# Mutating a minibinder against pyruvate carboxylase subunit B

The starting design is an 83-residue, three-helix minibinder. Its second and third helices, plus the loop between them, sit against a helical surface of pyruvate carboxylase subunit B from Geoglobus acetivorans.

Target sequence (possibly one domain of the protein): MSVYHDLKKSLEKYFEDVREGGFSYKRIEWELDNLIYPYIGNFLATGDISRDEARELFRYCEERLKEFREDL

Starting binder: SEEARRELEAMMRAARDLAEEIKTLKENGEYEKAEKALSNFLSQARAVILFFFLGDDDGGEYDDDIKALFKIINALKSMVPSN

The predicted pose of the binder on its target:
């Protein structure tokens, strides 16, 4: 079981929870900025995930964030 | 690319300046201002992070610098615990 797969599973659960909870785009964006991206970056900085793995996690988060964007 | 390097270096300077600002704000008891200053910086840092990882320029020779940025970010967060 890799650190990357653990992180990916956690992110999948996070986005499932915020969708069920009806969180706003701005709240999710704040959590990415302040909590999630620093958390991912810490594992990159310690060497527990590779640059390519971090790229995939950041891409996943950004694509999921777009799903909460209002059509306005 | 030269633009990517310049943006990363500017972000690193801003992070060091922010560390001093947070220290001063905490010494003055202005913890809410310190939290907001950190949050504003992290919002700007997200754009640099996304440019580095998801942009056209891979920036591979700056891997040590981006890792250092994350180390500084997490150090800054430890200075300003939220909730």
């Amino acid at each position: 079981m890799s650190v990357y797969h653990d992180l990916k599973k956690s992110l999948e659960k996070y986005f499932e929870d915020v969708r069920e909870g009806g969180f706003s785009y701005k709240r999710i964006e704040w959590e990415l900025d302040n909590l999630i991206y620093p958390y991912i970056g810490n594992f990159l900085a310690t060497g527990d995930i590779s640059r390519d793995e971090a790229r995939e996690l950041f891409r996943y988060c950004e694509e999921r964030l777009k799903e909460f964007r209002e059509d306005l | 690319s030269e633009e990517a390097r310049r943006e990363l270096e500017a972000m690193m300077r801003a992070a060091r300046d922010l560390a001093e600002e947070i220290k001063t704000l905490k010494e003055n008891g202005e913890y809410e201002k310190a939290e907001k200053a950190l949050s504003n910086f992290l919002s700007q840092a997200r754009a640099v992070i996304l440019f580095f990882f998801l942009g056209d320029d891979d920036g591979g020779e700056y891997d040590d610098d981006i890792k250092a940025l994350f180390k500084i970010i997490n150090a800054l967060k430890s200075m300003v615990p939220s909730n």

On binder helix 2, Arg46 forms salt bridges with the target's acidic Glu29, Asp33 and Glu62. Binder Ile49, Phe53 and Phe70 gather around target Phe58, while binder Asp63 pairs with target Arg51.

All structures and binding effects here are computed, so experiments could tell a different story. Each variant is compared with the parent sequence, meaning the best design so far, and its mutations carry forward only where stated.

## 1. L50I, L54M, G60V, K77R

Binder Leu50 rests against target Glu62, Leu54 against Arg59, and Gly60 grazes Arg51. Binder Lys77 hydrogen-bonds to the target's Asn34 backbone and lies against Pro38. Our model suggests that these mutations do not affect recognition of the target.

Met54 additionally reaches target Phe58 and Glu62, and Val60 settles against target Arg51, while Ile50 and Arg77 keep the old contacts. Extra contact does not automatically make a better design.

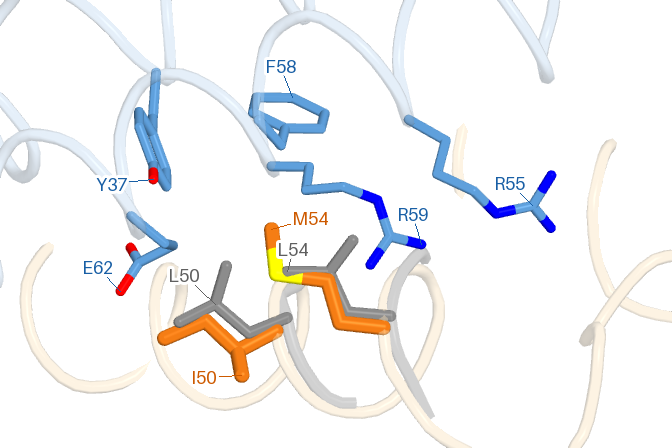
L54M and L50I near target Tyr37, Phe58, Arg59 and Glu62, with old side chains gray, new ones orange and target residues blue. The close-ups each come from a single predicted structure, whose polar contacts are dashed; the discussion ignores those that don't recur across predictions.

## 2. G59S, G60S, K77Q

Both loop glycines skim target Arg51, and binder Lys77 meets target Asn34 and Pro38. The combination is predicted to leave binding unchanged.

Ser59 gains a backbone hydrogen bond to target Arg51 and Gln77 preserves the lysine's contacts, but binder Asn74 loses its hydrogen bond to the target's Pro38 backbone. These shifts may cancel.

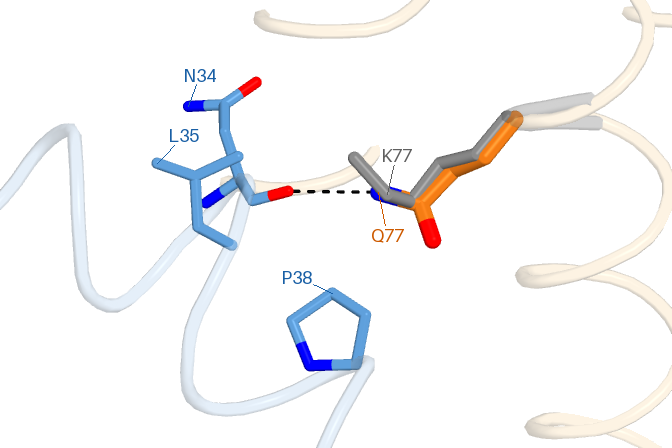
K77Q beside target Asn34, Leu35 and Pro38.

## 3. S43R, N74A

Binder Ser43 only brushes target Asp33. Binder Asn74 hydrogen-bonds to the target's Pro38 backbone and rests against Asn42. By prediction, this pair is likely an improvement, and it becomes the parent sequence.

Arg43 forms a salt bridge with target Asp33, while Ala74 retains only faint contact with target Asn42. A positive charge plausibly suits this acidic patch, but alanine may also spare the cost of burying a polar amide. Neither mutation is tested alone.

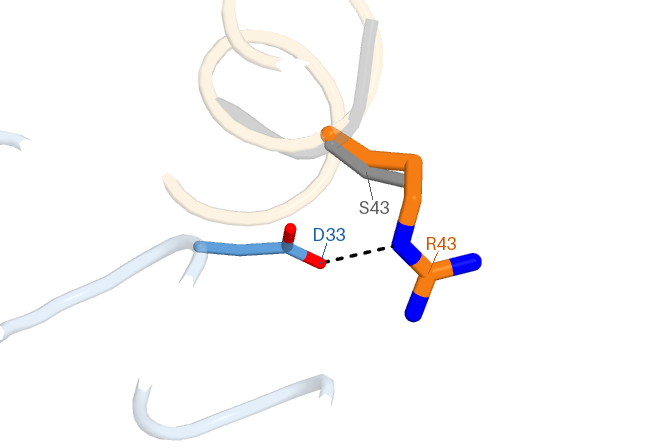
S43R beside target Asp33.

## 4. M12F, D56P, G59S, D65S

Binder Gly59 grazes target Arg51, and the other three residues have no lasting target contact. If you make these mutations, predicted binding goes up, so all four carry forward.

The new residues add no firm contacts themselves, but binder Asp58 gains salt bridges to target Arg51 and Arg55. Adding a proline and replacing a glycine might steady the loop, though the credit cannot be divided.

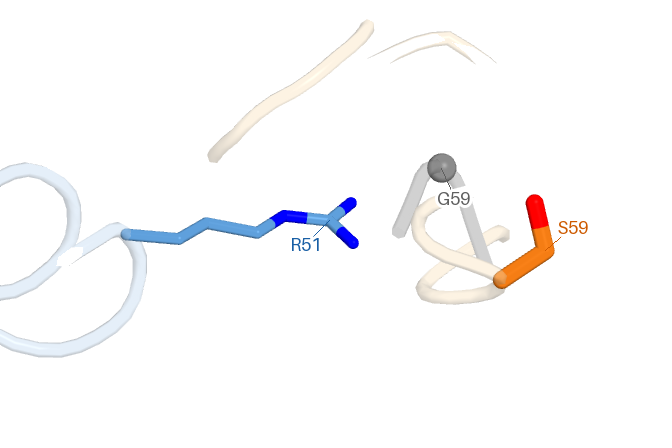
G59S beside target Arg51.

## 5. E7Q, A47K, G60S

Binder Glu7 and Ala47 make no consistent target contact, and Gly60 just reaches target Arg51. This variant is expected to gain affinity, and it becomes the parent sequence.

The mutated positions engage the target no more than before. Binder Ile49 picks up target Tyr37, while binder Asp58 loses its bridge to target Arg55. These contacts do not clearly explain the gain; a more positive binder may suit the acidic target.

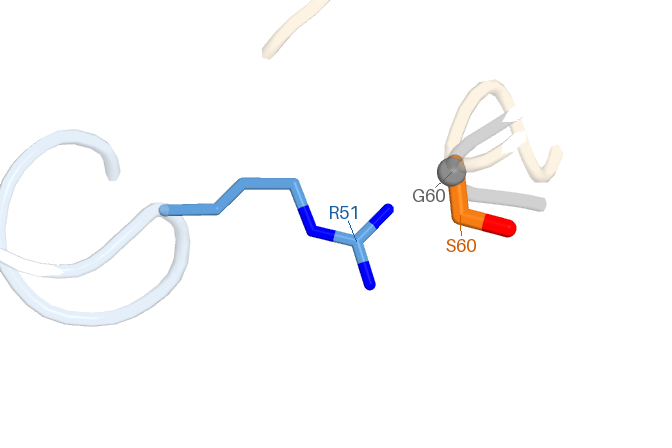
G60S beside target Arg51.

## 6. M11I, L18A, K71R

Binder Met11 and Leu18 lie outside the interface on helix 1, and Lys71 leans on target Ala45. Our model suggests that this set makes no real difference to recognition.

Arg71 hardly reaches target Ala45 and binder Lys67 leaves target Leu44, while the loop adds polar contacts with target Arg51 and Arg55. The gains may offset the losses.

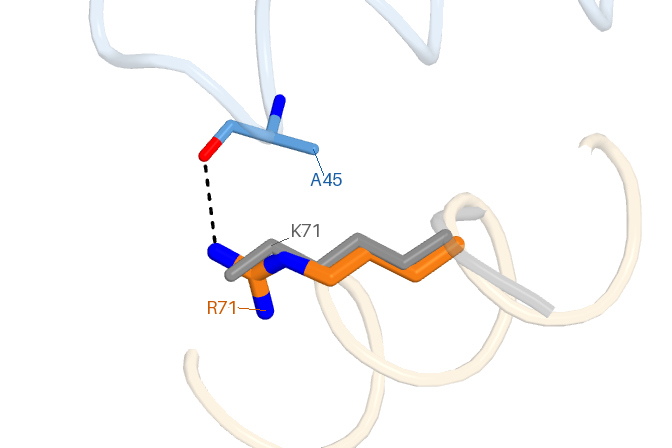
K71R beside target Ala45.

## 7. E61G, K77Q

Binder Glu61 has no regular target partner, whereas Lys77 engages the target's Asn34 backbone and Pro38. These mutations leave computed binding essentially unchanged.

Gln77 keeps those contacts, probably because donating a hydrogen bond to a backbone carbonyl requires no charge. Binder Asp58 loses its bridge to target Arg51 without evident cost.

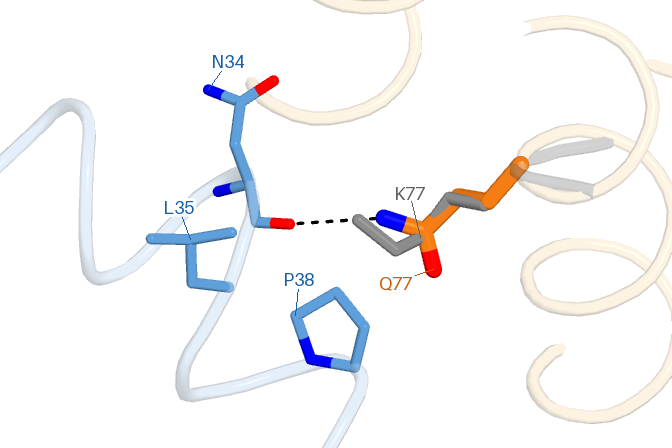
K77Q with target Asn34, Leu35 and Pro38.

## 8. S39T, R46F, F53M

Binder Ser39 hydrogen-bonds to target Trp30 and Asn34, and Arg46 bridges the target's acidic cluster. Binder Phe53 nestles among target Leu44, Arg51, Ala54, Arg55 and Phe58. The modelling says this set is likely a major setback.

Thr39 loses the bond to target Trp30. Phe46 touches target Asp33, Tyr37 and Pro38 but cannot form salt bridges, while Met53 keeps most of the old contacts. Binder Ile49 also comes off target Tyr37 and Phe58. The lost charge at 46 is the leading suspect, though it is not isolated.

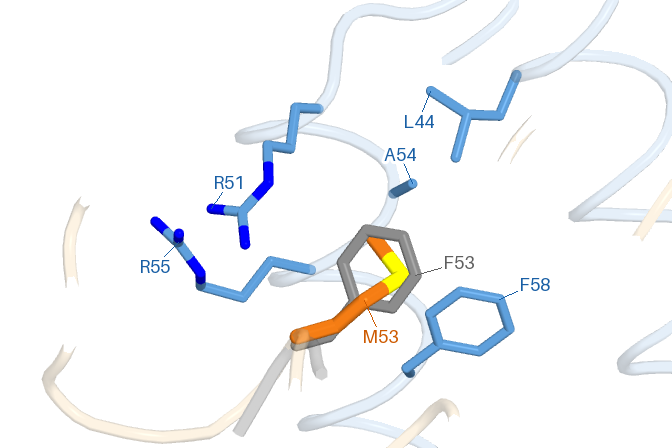
F53M among target Leu44, Arg51, Ala54, Arg55 and Phe58.

## 9. L8F, N28A, K77Q

Of these binder residues, only Lys77 regularly meets the target, at Asn34 and Pro38. If you make all three mutations, modelled binding stays put.

Glutamine again stands in for lysine. The loop gains polar contacts with target Arg51 and Arg55, and binder Ile49 loses target Tyr37, apparently with little net effect.

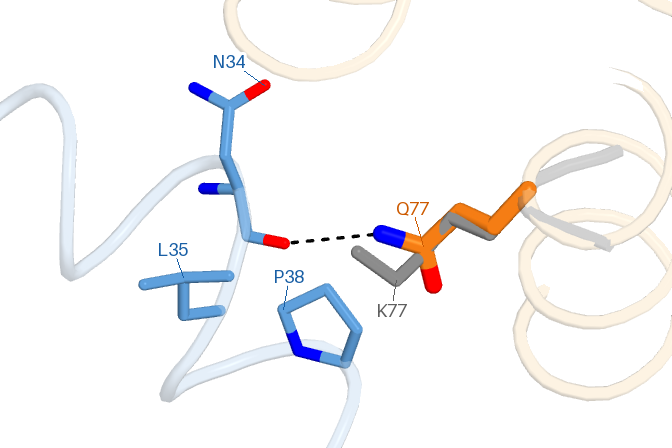
K77Q near target Asn34, Leu35 and Pro38.

## 10. S39K, R43H, R46D, K71R

Binder Ser39 bonds to target Trp30 and Asn34, both arginines pair with the target's acidic cluster, and Lys71 touches target Ala45. This variant is predicted to lose a great deal of affinity.

Lys39 lies against target Trp30 without the hydrogen bonds. His43 hydrogen-bonds to target Asp33, and Arg71 to the target's Ala45 backbone. Both arginines' salt bridges vanish, and Asp46 puts a negative charge beside target Asp33. Trading attraction for repulsion probably does much of the damage.

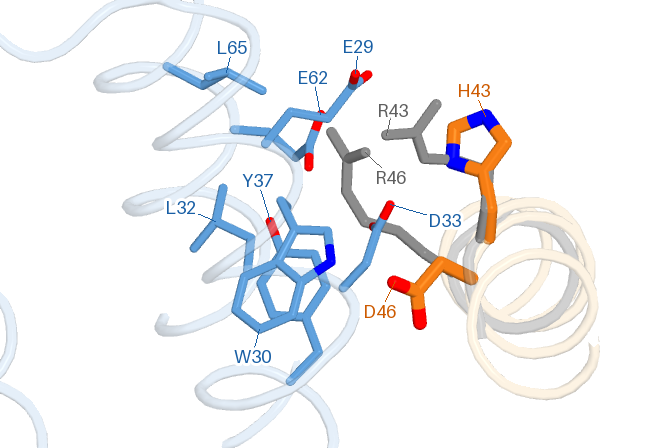
R46D and R43H near target Glu29, Trp30, Asp33, Tyr37 and Glu62.

## 11. K71R, A75G

Binder Lys71 rests on target Ala45, and Ala75 has no stable target contact. Our model suggests that the pair does not alter recognition.

Arg71 hydrogen-bonds to the target's Ala45 backbone, with no apparent advantage. Together with variant 6, this makes K71R an unlikely cause of the drop in variant 10.

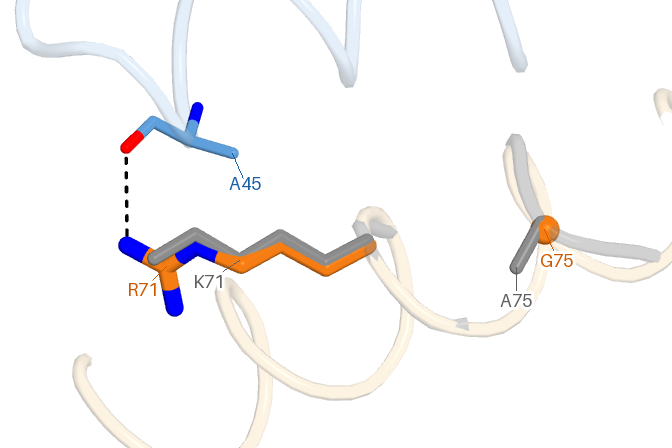
K71R and A75G near target Ala45.

## 12. A4L, L18A

Binder Ala4 and Leu18 both sit on helix 1, off the interface. Mutating them is predicted to leave binding as it is.

Neither replacement engages the target. Binder Ile49 loses target Tyr37 and binder Asp58 loses its bridge to target Arg51, while small contacts appear elsewhere, suggesting that those interactions are dispensable.

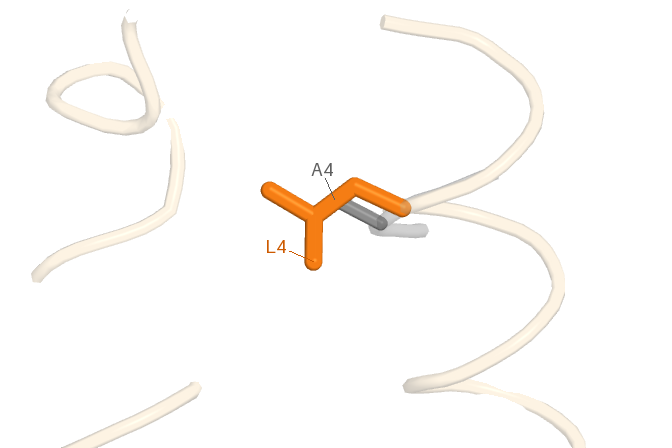
A4L, with no target residue close enough to draw.

## 13. E3R, E61G

Neither binder glutamate has a steady partner on the target. The prediction is that this pair is likely a wash.

Arg3 and Gly61 stay out of the interface too. The binder becomes appreciably more positive without benefit, so if overall charge helps in variant 5, the effect seems limited or dependent on placement.

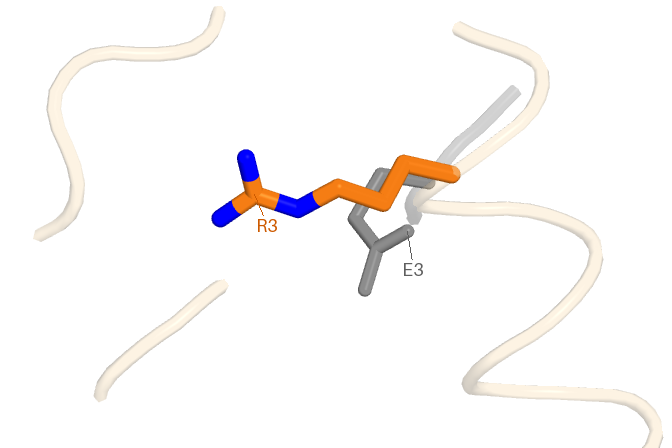
E3R, with no target residue near enough to show.

## 14. E20A, K36E

Binder Glu20 on helix 1 and Lys36 on helix 2 lack persistent target contacts. If you make these mutations, predicted binding holds level.

The new residues do not engage the target, but binder Arg43 loses its salt bridges to target Glu29 and Asp33. That hints that these bridges are not essential.

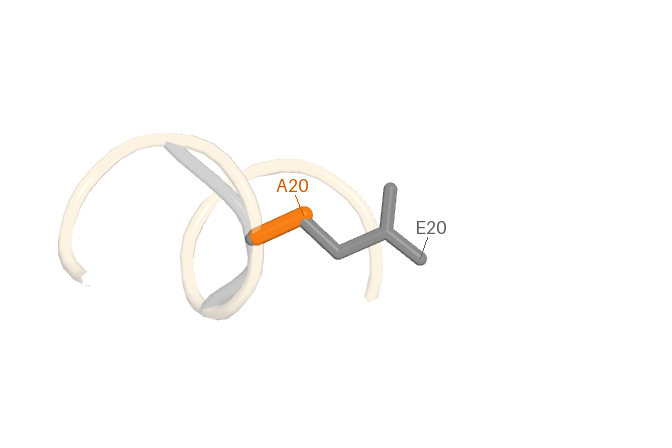
E20A, with no target residue within drawing range.

## 15. R43K, K67E, K77N

Binder Arg43 pairs with target Glu29 and Asp33, Lys67 lies across target Leu44 and Ala45, and Lys77 bonds to the target's Asn34 backbone. This variant is expected to lose affinity.

Lys43 touches target Asp33 without a salt bridge, and Glu67 only skims its old partners. Asn77 loses the hydrogen bond and hardly reaches target Pro38, probably because it is shorter than glutamine. Since variant 14 tolerates losing the bridges at 43, the helix 3 mutations look the likelier cause.

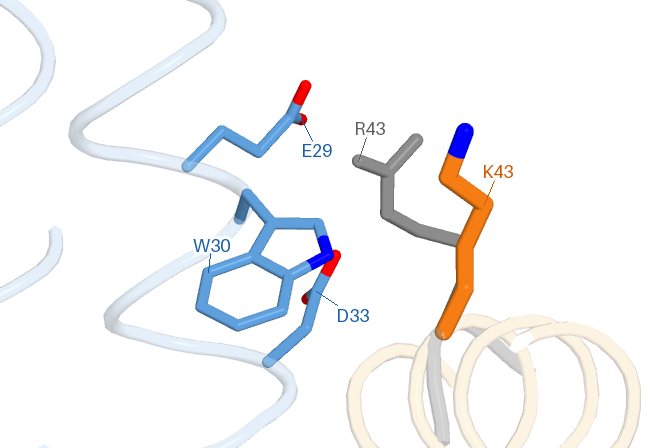
R43K beside target Glu29, Trp30 and Asp33.

## 16. A4M, R43S, I72V, K77Q

Binder Ala4 and Ile72 have no regular target contacts. Arg43 bridges target Glu29 and Asp33, and Lys77 meets target Asn34 and Pro38. Our model suggests that recognition is unaffected by this set.

Ser43 merely brushes target Asp33, while Gln77 preserves the lysine's contacts. Arg43 thus appears dispensable in this background, a reason not to credit it alone for variant 3.

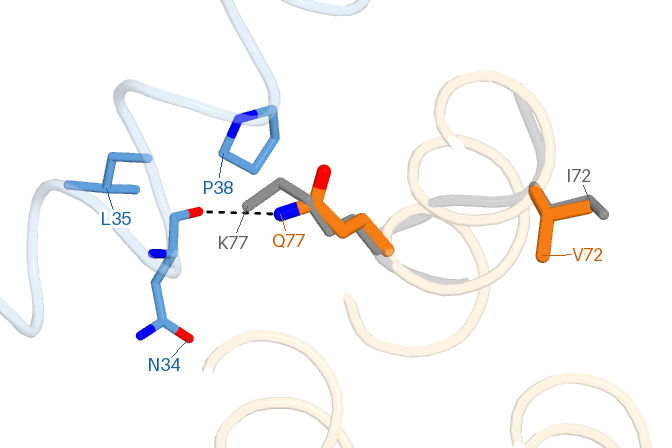
K77Q and I72V with target Asn34, Leu35 and Pro38.

## 17. L42I, R43D, L50V, F70L

Binder Leu42 touches target Asn34, Arg43 pairs with target Glu29 and Asp33, and Leu50 meets target Glu62. Binder Phe70 covers target Gly41, Leu44 and Phe58. These mutations greatly weaken predicted binding.

The binder cannot be placed reliably on the target, so there are no new contacts to interpret. Plausibly, Asp43 is repelled by the acidic patch and the smaller side chains at 50 and 70 leave gaps.

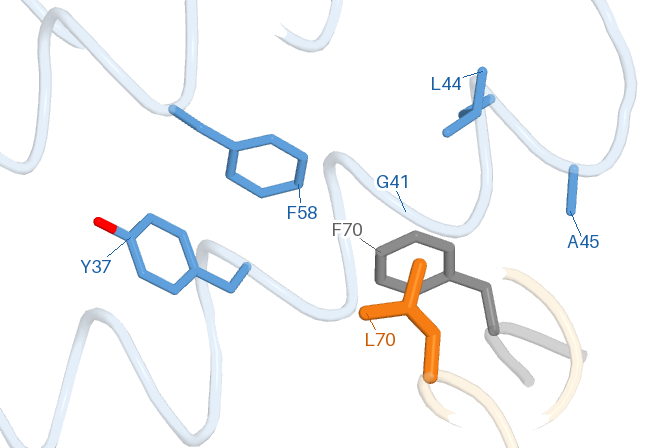
F70L with target Tyr37, Gly41, Leu44, Ala45 and Phe58.

## 18. R46Y, F70V, A74T

Binder Arg46 bridges the target's acidic cluster, Phe70 spans target Gly41, Leu44 and Phe58, and Ala74 grazes target Asn42. As modelled, this set is likely a severe setback.

Tyr46 hydrogen-bonds to the target's Tyr37 backbone and touches Pro38 and Phe58, but the salt bridges from binder positions 46 and 43 disappear. Val70 contacts target Gly41 and Ala45, falling short of Leu44 and Phe58, and Thr74 hydrogen-bonds to target Asn42. The new bonds apparently cannot replace the lost charge pairing and hydrophobic coverage.

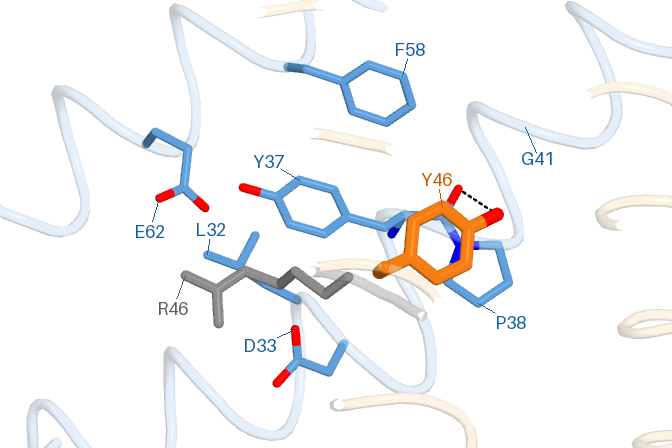
R46Y among target Asp33, Tyr37, Pro38, Phe58 and Glu62.

## What this target wants from a binder

The best design is variant 5, which carries E7Q, M12F, S43R, A47K, D56P, G59S, G60S, D65S and N74A. It is predicted to bind far better than the starting design, with a confidently modelled interface.

Final binder: SEEARRQLEAMFRAARDLAEEIKTLKENGEYEKAEKALSNFLRQARKVILFFFLGPDDSSEYDDSIKALFKIIAALKSMVPSN

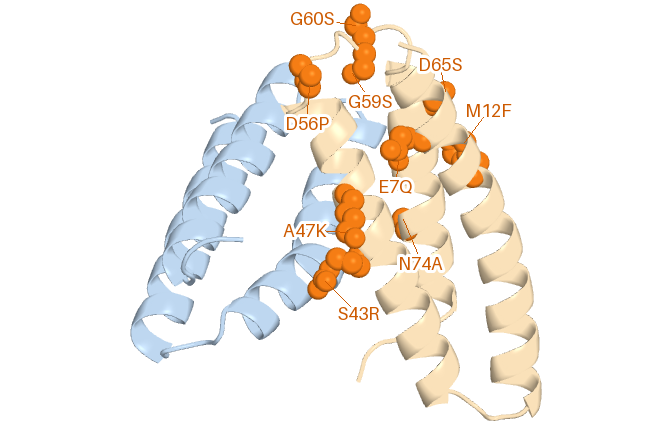
The final complex, with the target pale blue, the binder pale orange and side chains that differ from the start as orange spheres.

The predictions favor arginine at binder position 46, facing target Glu29, Asp33 and Glu62. Every variant with an aromatic or acidic residue there fares far worse, although each carries other mutations. Position 43 accepts arginine or serine, but acids are best avoided at both sites. Nearby, binder Ser39 supplies hydrogen bonds to target Trp30 and Asn34 that neither threonine nor lysine fully preserves.

They also favor bulky hydrophobic side chains over target Leu44 and Phe58, supplied by binder Phe53 and Phe70 with Ile49 alongside. Both variants that shrink position 70 do very poorly, again in company with other mutations.

On binder helix 3, the favored pattern is lysine at 67, lysine or arginine at 71, and alanine at 74. Position 77 appears to need a hydrogen-bond donor long enough to reach the target's Asn34 backbone: lysine, arginine and glutamine all do, while asparagine does not.

Finally, the best model places binder Asp58 and Asp63 opposite target Arg51, although the Asp58 bridge comes and goes without penalty. Two of the three predicted gains come from sets of residues with little or no target contact, so the results favor preserving the central interface while varying the loop and scaffold around it.